# Designing a minibinder against endonuclease YncB

The target was the bacterial endonuclease YncB, of the thermonuclease family.

Target sequence: MSRKSFSGILRPCLAGALLAGLLAGPAAAERVIEGRVTVVRDVDTIVVAGTPVRLNGVDGPETSTRAGREARSFMGRLVGGKHVACRLNGERTYDRWVGVCYLDGQDIGAIAIANGQALDCPRYSGGRYRKLETRAARARLPRAGYCR

Starting binder sequence: QEIITEEEKEILKNFKKAVKEWRKNGSAEIRVSGGPPIKVSLSLEDILDIYMNQSDNKKLKEELKKVIQ

Computed backbone of the complex, before any changes:
Amino acid sequence: MSRKSFSGILRPCLAGALLAGLLAGPAAAERVIEGRVTVVRDVDTIVVAGTPVRLNGVDGPETSTRAGREARSFMGRLVGGKHVACRLNGERTYDRWVGVCYLDGQDIGAIAIANGQALDCPRYSGGRYRKLETRAARARLPRAGYCR
Amino acid sequence: QEIITEEEKEILKNFKKAVKEWRKNGSAEIRVSGGPPIKVSLSLEDILDIYMNQSDNKKLKEELKKVIQ
């Protein structure tokens, strides 16, 4: 709600603040984007306010498989059309920025793994999500070689 | 013969709470040490797996399993 700054100099202050806020979120160590999730490409890749984000440390099954399609559907139900905030770490992979995304303050990668829809990728997470994996998920889902 | 630490007693307490929630609602919040609660829609066996992952302590794992028999 941008009702502040309406006392006197309405348009220049609002325009300046909006541009600054859009270009430079928090300092470089914590670049944050937020907005509605418009596309869920798969369980580890979502589009937030037009920006594709790859969830760091989350190893989802390929959507060419039933497990991958189920995982995508799970993430779609979890975040589709909802407001999500992502902390981007400055890395890119293909057309995606790498980051951690939150729904109501909860890490959606953690939610996906805890619900058996993806596995931890310790090369990138440092093992942060390992303890959230179920035995059923480990048995059912392939693990990418680079995630060992 | 293993001793259950205070941290591991907390793991057991949180699992008992999750089982109670699950039996009432069909879903639960899991509370992994050091992290925020996470809502899950899993079987009790899958929730047990997550709690058993929190420690290598064999005695704790036995106590966790007893909660759901």
């Amino acid at each position: 709600m941008s009702r502040k700054s309406f006392s006197g100099i309405l348009r220049p202050c609002l325009a300046g603040a909006l541009l600054a806020g859009l270009l430079a979120g928090p300092a470089a160590a914590e670049r944050v984007i937020e907005g509605r999730v418009t596309v869920v490409r798969d369980v580890d890749t979502i589009v937030v306010a037009g920006t594709p984000v790859r969830l760091n440390g989350v190893d989802g099954p390929e959507t060419s498989t039933r497990a991958g399609r189920e995982a995508r559907s799970f993430m779609g139900r979890l975040v589709g059309g909802k407001h999500v905030a992502c902390r981007l770490n400055g890395e890119r992979t293909y057309d995606r920025w790498v980051g951690v995304c939150y729904l109501d303050g909860q890490d959606i990668g953690a939610i996906a793994i805890a619900n058996g829809q993806a596995l931890d990728c310790p090369r990138y997470s440092g093992g942060r999500y390992r303890k959230l994996e179920t035995r059923a998920a480990r048995a059912r889902l392939p693990r990418a070689g680079y995630c060992r | 013969q293993e001793i259950i630490t205070e941290e591991e007693k907390e793991i057991l307490k949180n699992f008992k709470k999750a089982v109670k929630e699950w039996r009432k609602n069909g879903s639960a919040e899991i509370r992994v040490s050091g992290g925020p609660p996470i809502k899950v829609s899993l079987s009790l066996e899958d929730i047990l797996d997550i709690y058993m992952n929190q420690s290598d302590n064999k005695k704790l794992k036995e106590e966790l399993k007893k909660v759901i028999q």

All structures and binding effects described here were predicted by computer, and none was measured in a laboratory.

1. The first variant changed the binder's V to M at position 40 and D to L at position 49. In the starting design, V40 on the second strand rested against the target's A114 and N115, while D49 on the second helix formed a salt bridge with the target's R135 and a hydrogen bond to its backbone. In the model, the pair appeared to leave the binder far worse at binding. No reliable bound arrangement emerged. Leucine cannot replace aspartate's polar interactions, and the longer methionine may have crowded the strand, so either could have been responsible. The starting design remained the current lead.

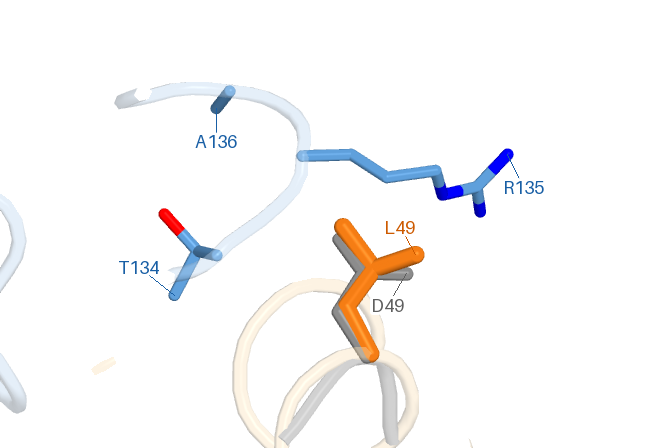
D to L at binder position 49, overlaid on the earlier design's pose near target T134, R135 and A136, with the old side chain gray, the new one orange and target residues blue. Here and below, any dashes link polar atoms that lie close in one sampled model; the discussion ignores those that don't recur across predictions.

2. Next came S to P at position 41 and E to Q at position 62. The binder's loop residue S41 had hydrogen-bonded through its backbone to target N115, whereas E62, on the third helix, had no lasting contact. As I read the prediction, this was a large loss for binding. The model could not place the binder with confidence. Proline restricts the backbone and lacks an amide hydrogen to donate, which made it the likelier cause.

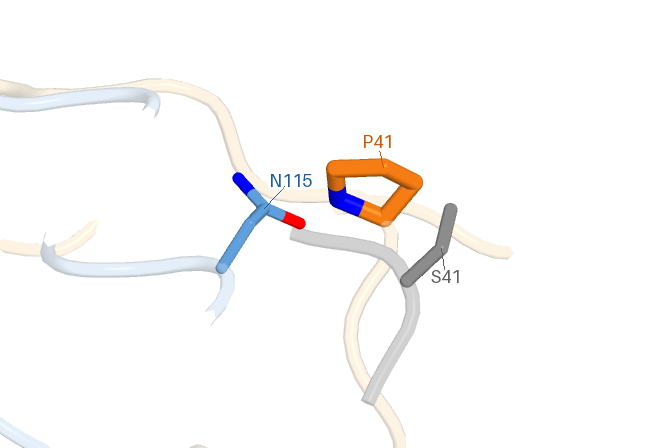
S to P at binder position 41, beside target N115.

3. This variant combined S to K at position 41 with N to S at position 53. Besides the loop's link to target N115, it involved the second helix, where the binder's N53 had lain against target K131 and hydrogen-bonded to the backbones of K131 and E133. With these substitutions in the binder, predicted affinity fell sharply. The new contacts were too uncertain to read. Serine may have been too short to span both backbone sites, though the long, charged lysine could also have contributed.

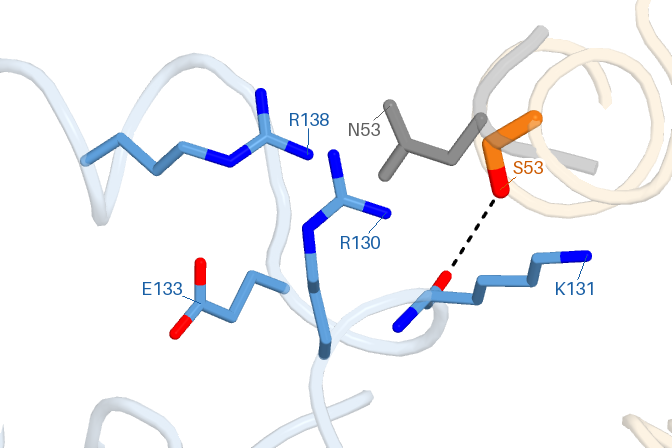
N to S at binder position 53, with target R130, K131, E133 and R138.

4. Three substitutions came together: S to L at position 41, N to E at position 53 and Q to R at position 54. The serine had bonded to target N115 and the asparagine to target K131 and E133, while the glutamine had touched K131 and hydrogen-bonded to its backbone. I'd call the set a heavy loser for predicted binding. No dependable complex formed in the model. Side-chain amides can both donate and accept hydrogen bonds, and exchanging two for longer, charged groups plausibly spoiled their fit to the target's backbone.

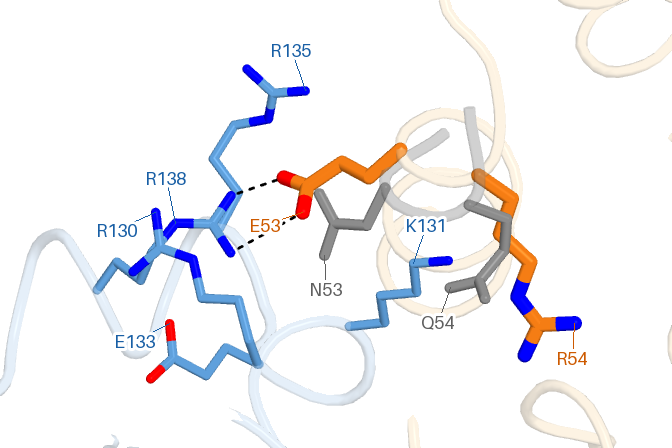
N to E at binder position 53 and Q to R at position 54, near target K131, E133 and R135.

5. Both substitutions here were on the second helix: D to Y at position 49 and Q to E at position 54. The old residues had engaged the target's R135 and K131, respectively. Predicted affinity was severely compromised, and the binder found no convincing position. Tyrosine gave up the charge needed for a salt bridge. Glutamate might look attractive near a lysine, but the original hydrogen bond went to that lysine's backbone and may have needed glutamine as a donor.

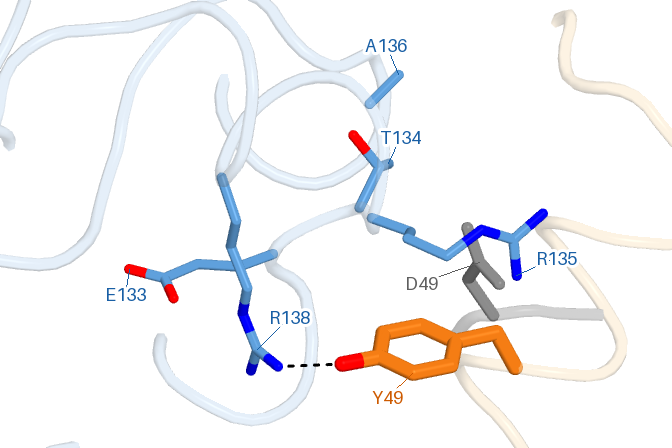
D to Y at binder position 49, with target T134, R135 and A136 among the residues shown.

6. The next variant carried I to V at position 50 and Q to Y at position 54. The binder's I50, also on the second helix, had nestled against target A114, L132 and T134, about a turn away from Q54 and its bond to target K131. The computed consequence was greatly weakened binding. With no trustworthy structure to inspect, I could only infer that the smaller valine left a gap, that the tyrosine ring could not reproduce glutamine's hydrogen bond, or both.

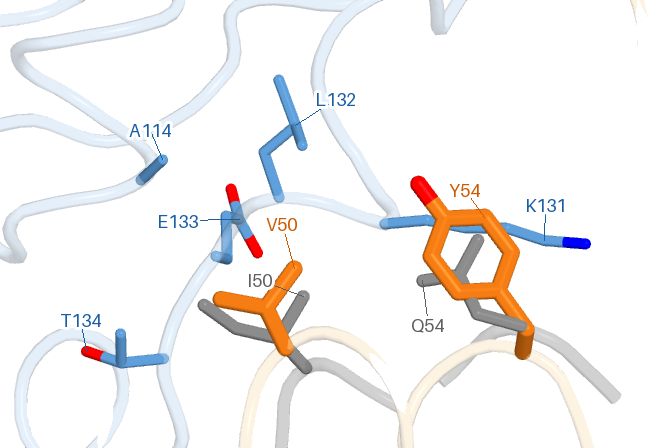
I to V at binder position 50 and Q to Y at position 54, near target A114, K131, L132 and T134.

7. This variant made V to L at position 40, I to Y at position 50 and Q to W at position 54. Between them, the original residues had covered the target's A114, N115, K131, L132 and T134. The modelled binder appeared much worse at binding, and its placement was unresolved. All three replacements were larger, so overcrowding was a reasonable guess, along with the removal of glutamine's amide.

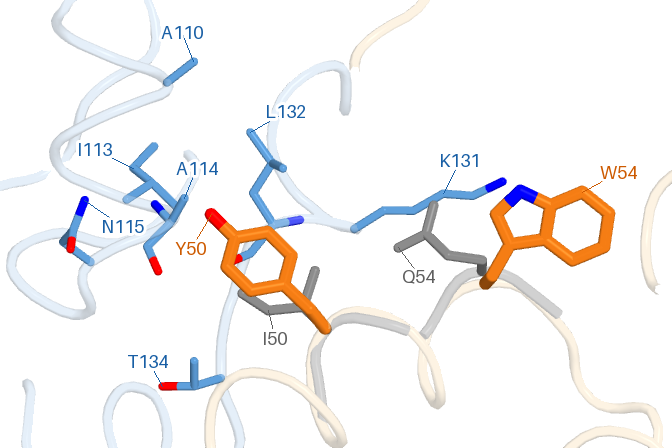
I to Y at binder position 50 and Q to W at position 54, overlaid on the earlier design's pose near target A114, K131, L132 and T134.

8. Two aspartates on the second helix changed, D to G at position 46 and D to N at position 49. The first had leaned on target T134, and the second had paired with target R135. To my eye, the prediction showed a major loss for binding. It offered no firm picture of the contacts. Glycine removes a side chain and tends to loosen helices, while asparagine keeps aspartate's shape without its charge, and either might have mattered. The starting design was still the current lead.

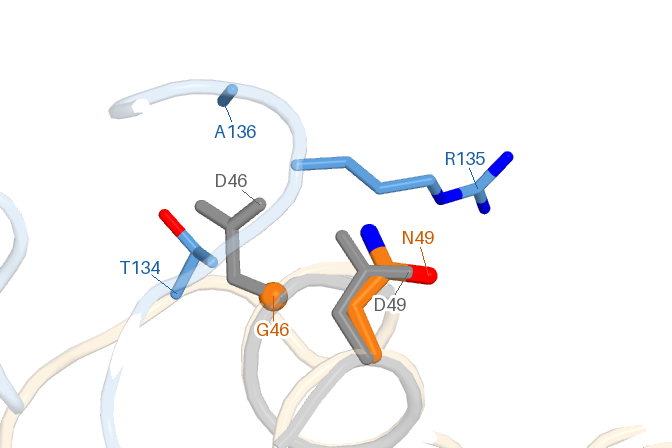
D to G at binder position 46 and D to N at position 49, overlaid on the earlier design's pose beside target T134, R135 and A136.

9. Here I to V at position 50 came with K to E at position 59 and V to M at position 67. Only the isoleucine had made steady contact, with target A114, L132 and T134; the other two sat on the third helix. When these went into the binder, computed affinity fell. The binder's V50 only grazed target residues K131 through T134. Its D49 lost the hydrogen bond to the backbone of target R135, and its N53 let go of target K131, although its V32 gained contact there. A shorter side chain at position 50 probably unsettled its neighbors. The drop was smaller than in variant 6, suggesting that the tyrosine at position 54 had added damage there.

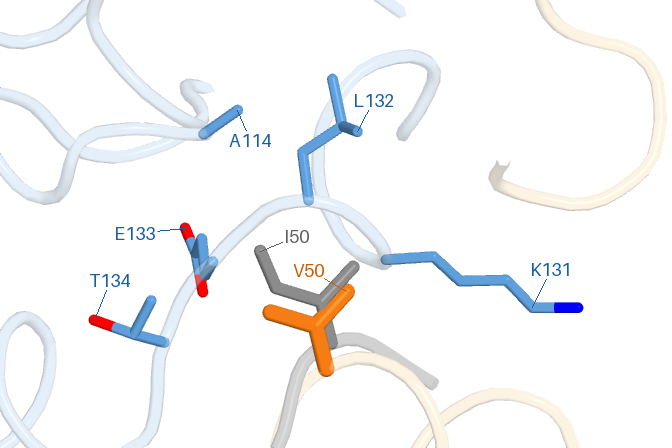
I to V at binder position 50, with target A114 and K131 through T134.

10. This variant paired K to R at position 39 with N to D at position 53. The binder's K39, on the second strand, had used its backbone to bond with target N115, and its N53 had bridged target K131 and E133. I'd call the pair a loser for modelled binding. R39 kept the backbone bond, but D53 traded the asparagine's contacts for a salt bridge to target R135. The binder's D46 also lost target T134 and its D49 lost the bond to R135's backbone, while its V32 picked up target K131. The new charge pair apparently did not repay what it displaced, and the current lead stood.

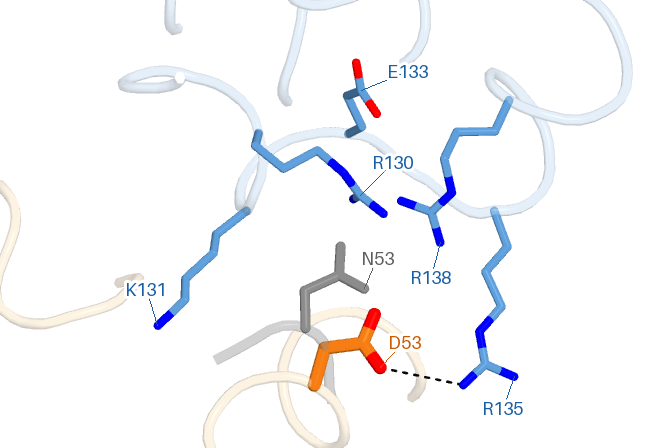
N to D at binder position 53, near target K131, E133 and R135.

11. Three loop residues changed: I to L at position 4, V to L at position 32 and S to T at position 41. The isoleucine had no regular partner, the valine had touched target L132, and the serine had bonded to target N115. Predicted affinity improved, and this variant became the current lead. The binder's T41 preserved the backbone hydrogen bond, its L32 only brushed target L132, and its L4 still made no steady contact. These contacts did not explain the gain, and no single substitution could be credited.

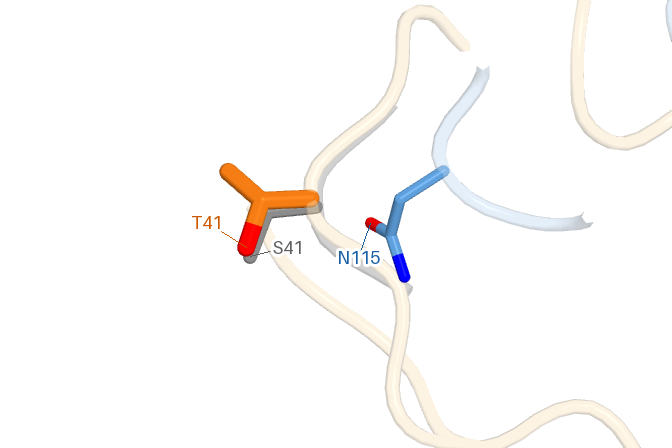
S to T at binder position 41, beside target N115.

12. The new lead then received P to Q at position 37 and V to H at position 40. The loop proline's backbone had hydrogen-bonded to target Q106, and the valine had sat against target A114 and N115. The predicted result was much weaker binding, so neither was kept. The binder shifted, with H40 meeting target I111 and Q37 holding no stable contact. Its P36 reached target A110 and Y129 and its K39 bonded to target Q106, but its I38 left target L132, and both K39 and T41 lost their backbone bonds to target N115. The bulkier, more polar histidine may have pushed the strand out of place, perhaps helped by a looser loop.

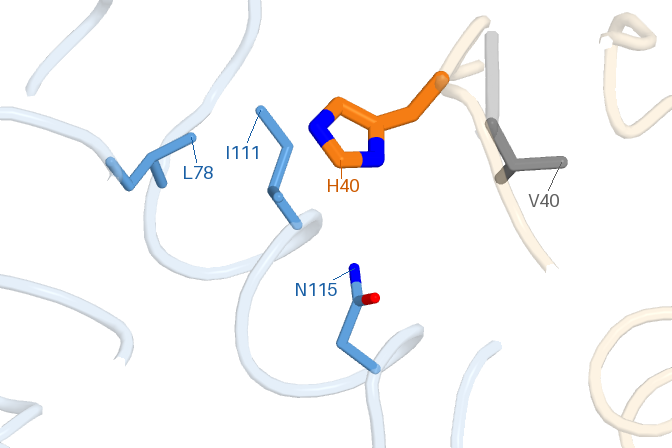
V to H at binder position 40, with the old binder overlaid on the new pose near target L78, I111 and N115.

13. The next pair was P to T at position 36 and I to F at position 38. In the current lead, the loop residue P36 had skimmed target G105, and the strand residue I38 had pressed against target I111 and L132. In the model, these substitutions appeared to make the binder far worse at binding, and they were dropped. Yet T36 touched target Q106, and F38 reached target A114 as well as I111 and L132. The contacts alone did not account for the decline, though a rigid aromatic ring may have fitted this patch less comfortably than isoleucine.

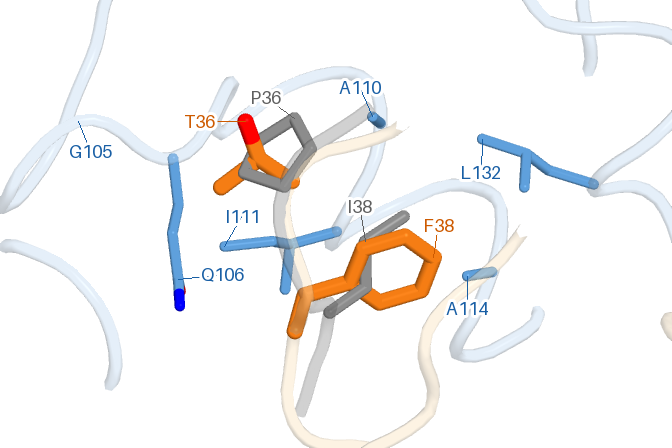
I to F at binder position 38 and P to T at position 36, near target Q106, I111, A114 and L132.

14. This variant introduced P to D at position 36, V to I at position 40 and L to F at position 42. The proline had lightly met target G105, the valine had contacted target A114 and N115, and the loop leucine had also rested on N115. As I saw it, this was a steep loss for predicted binding, leaving the current lead unchanged. The model settled on no clear complex. Extra bulk on both sides of binder position 41 might have obstructed the backbone's approach to target N115, though the new aspartate could not be excluded as a cause.

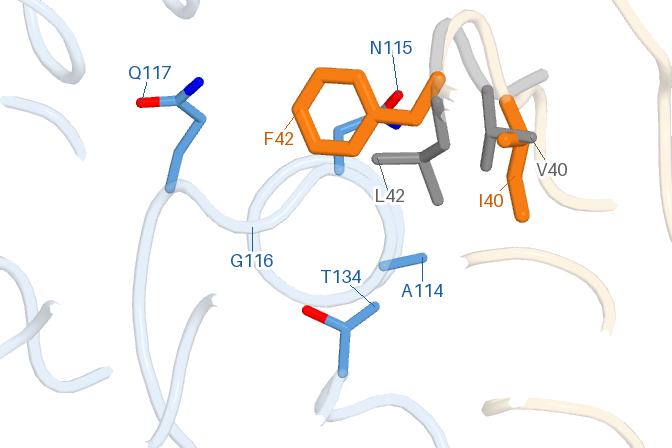
L to F at binder position 42 and V to I at position 40, with target A114 through Q117 and T134.

15. Two glutamates were replaced, E to D at position 8 on the first helix and E to K at position 62 on the third. Neither had been in steady contact with the target. With both substitutions in place, predicted affinity rose, and the variant took over as the current lead. The new residues stayed off the interface too, although the binder's P36 now lay against target Q106. An indirect effect through overall charge or helix packing was possible, but the contacts gave no clear explanation.

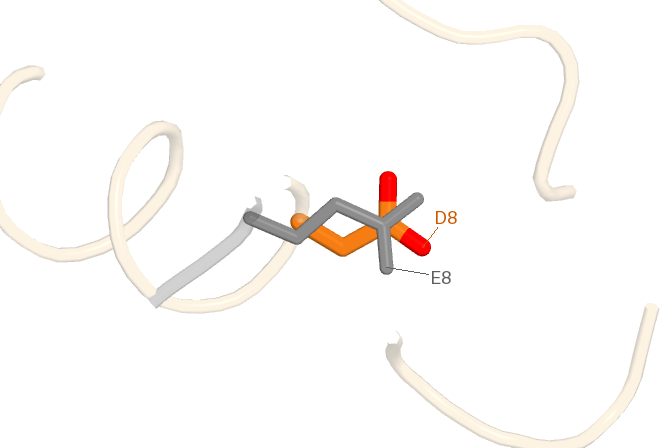
E to D at binder position 8, with no target residue near enough to be drawn.

16. This variant made T to S at position 41, restoring the original residue, and L to G at position 42. Both old residues had engaged target N115, the threonine through its backbone and the leucine by packing. I'd call the pair a winner for predicted binding, and it was carried forward. S41 kept the backbone bond and added a further hydrogen bond to N115, which G42 scarcely touched. The binder's E29 and the backbone of its K39 gained hydrogen bonds to target Q106, and its I38 reached target A110. Meanwhile its P36 left Q106, and its V40 left target A114 and N115. A smaller, more flexible loop may have let the strand settle into better hydrogen-bonding geometry.

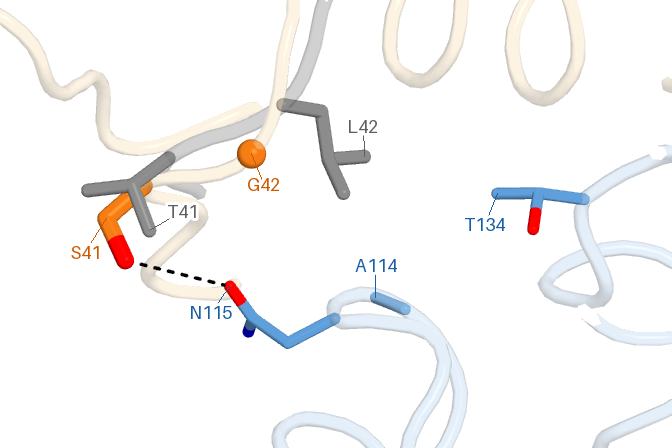
T to S at binder position 41 and L to G at position 42, with target A114, N115 and T134.

Variant 16 was the best design overall, with a confidently modelled interface and far better predicted binding than the start. It retained I to L at position 4, E to D at position 8, V to L at position 32, L to G at position 42 and E to K at position 62.

Final binder sequence: QEILTEEDKEILKNFKKAVKEWRKNGSAEIRLSGGPPIKVSGSLEDILDIYMNQSDNKKLKKELKKVIQ

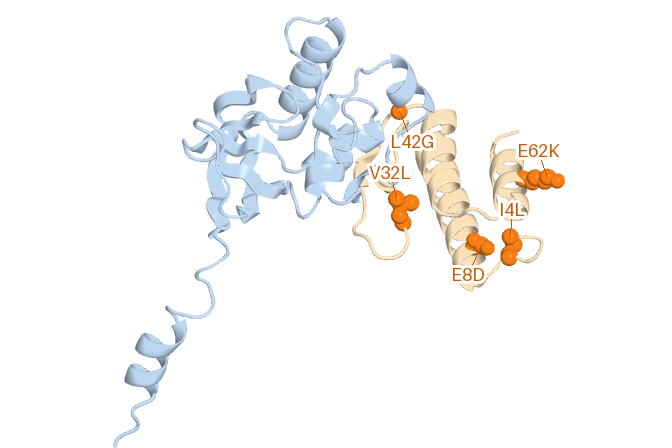
The whole final complex, with the target pale blue, the binder pale orange and side chains that differ from the start as orange spheres.

The predictions favored a binder that held this target in two places. One was the strand and loop facing target Q106 and N115, where hydrogen bonds came from the binder's E29, the backbone at positions 39 and 41, and a serine at 41 with glycine beside it. An isoleucine at binder position 38 covered the hydrophobic patch of target A110, I111 and L132. The other was the binder's second helix, which came through unchanged. There the model preferred aspartate at 46 against target T134, a negative charge at 49 for target R135, isoleucine at 50 against target A114, L132 and T134, and neutral amides at 53 and 54 for the target's backbone around K131.

The predictions disfavored variants with larger side chains at binder positions 38, 40 or 42, with proline, lysine or leucine at 41, with valine or tyrosine at 50, or with any tested replacement of the helix's polar contacts. Because substitutions always came in groups, these were patterns and did not isolate any one residue's effect. Extra bulk or a new salt bridge was no guarantee of improvement, and every predicted gain preserved both the helix's contacts and the backbone hydrogen bonds to target N115.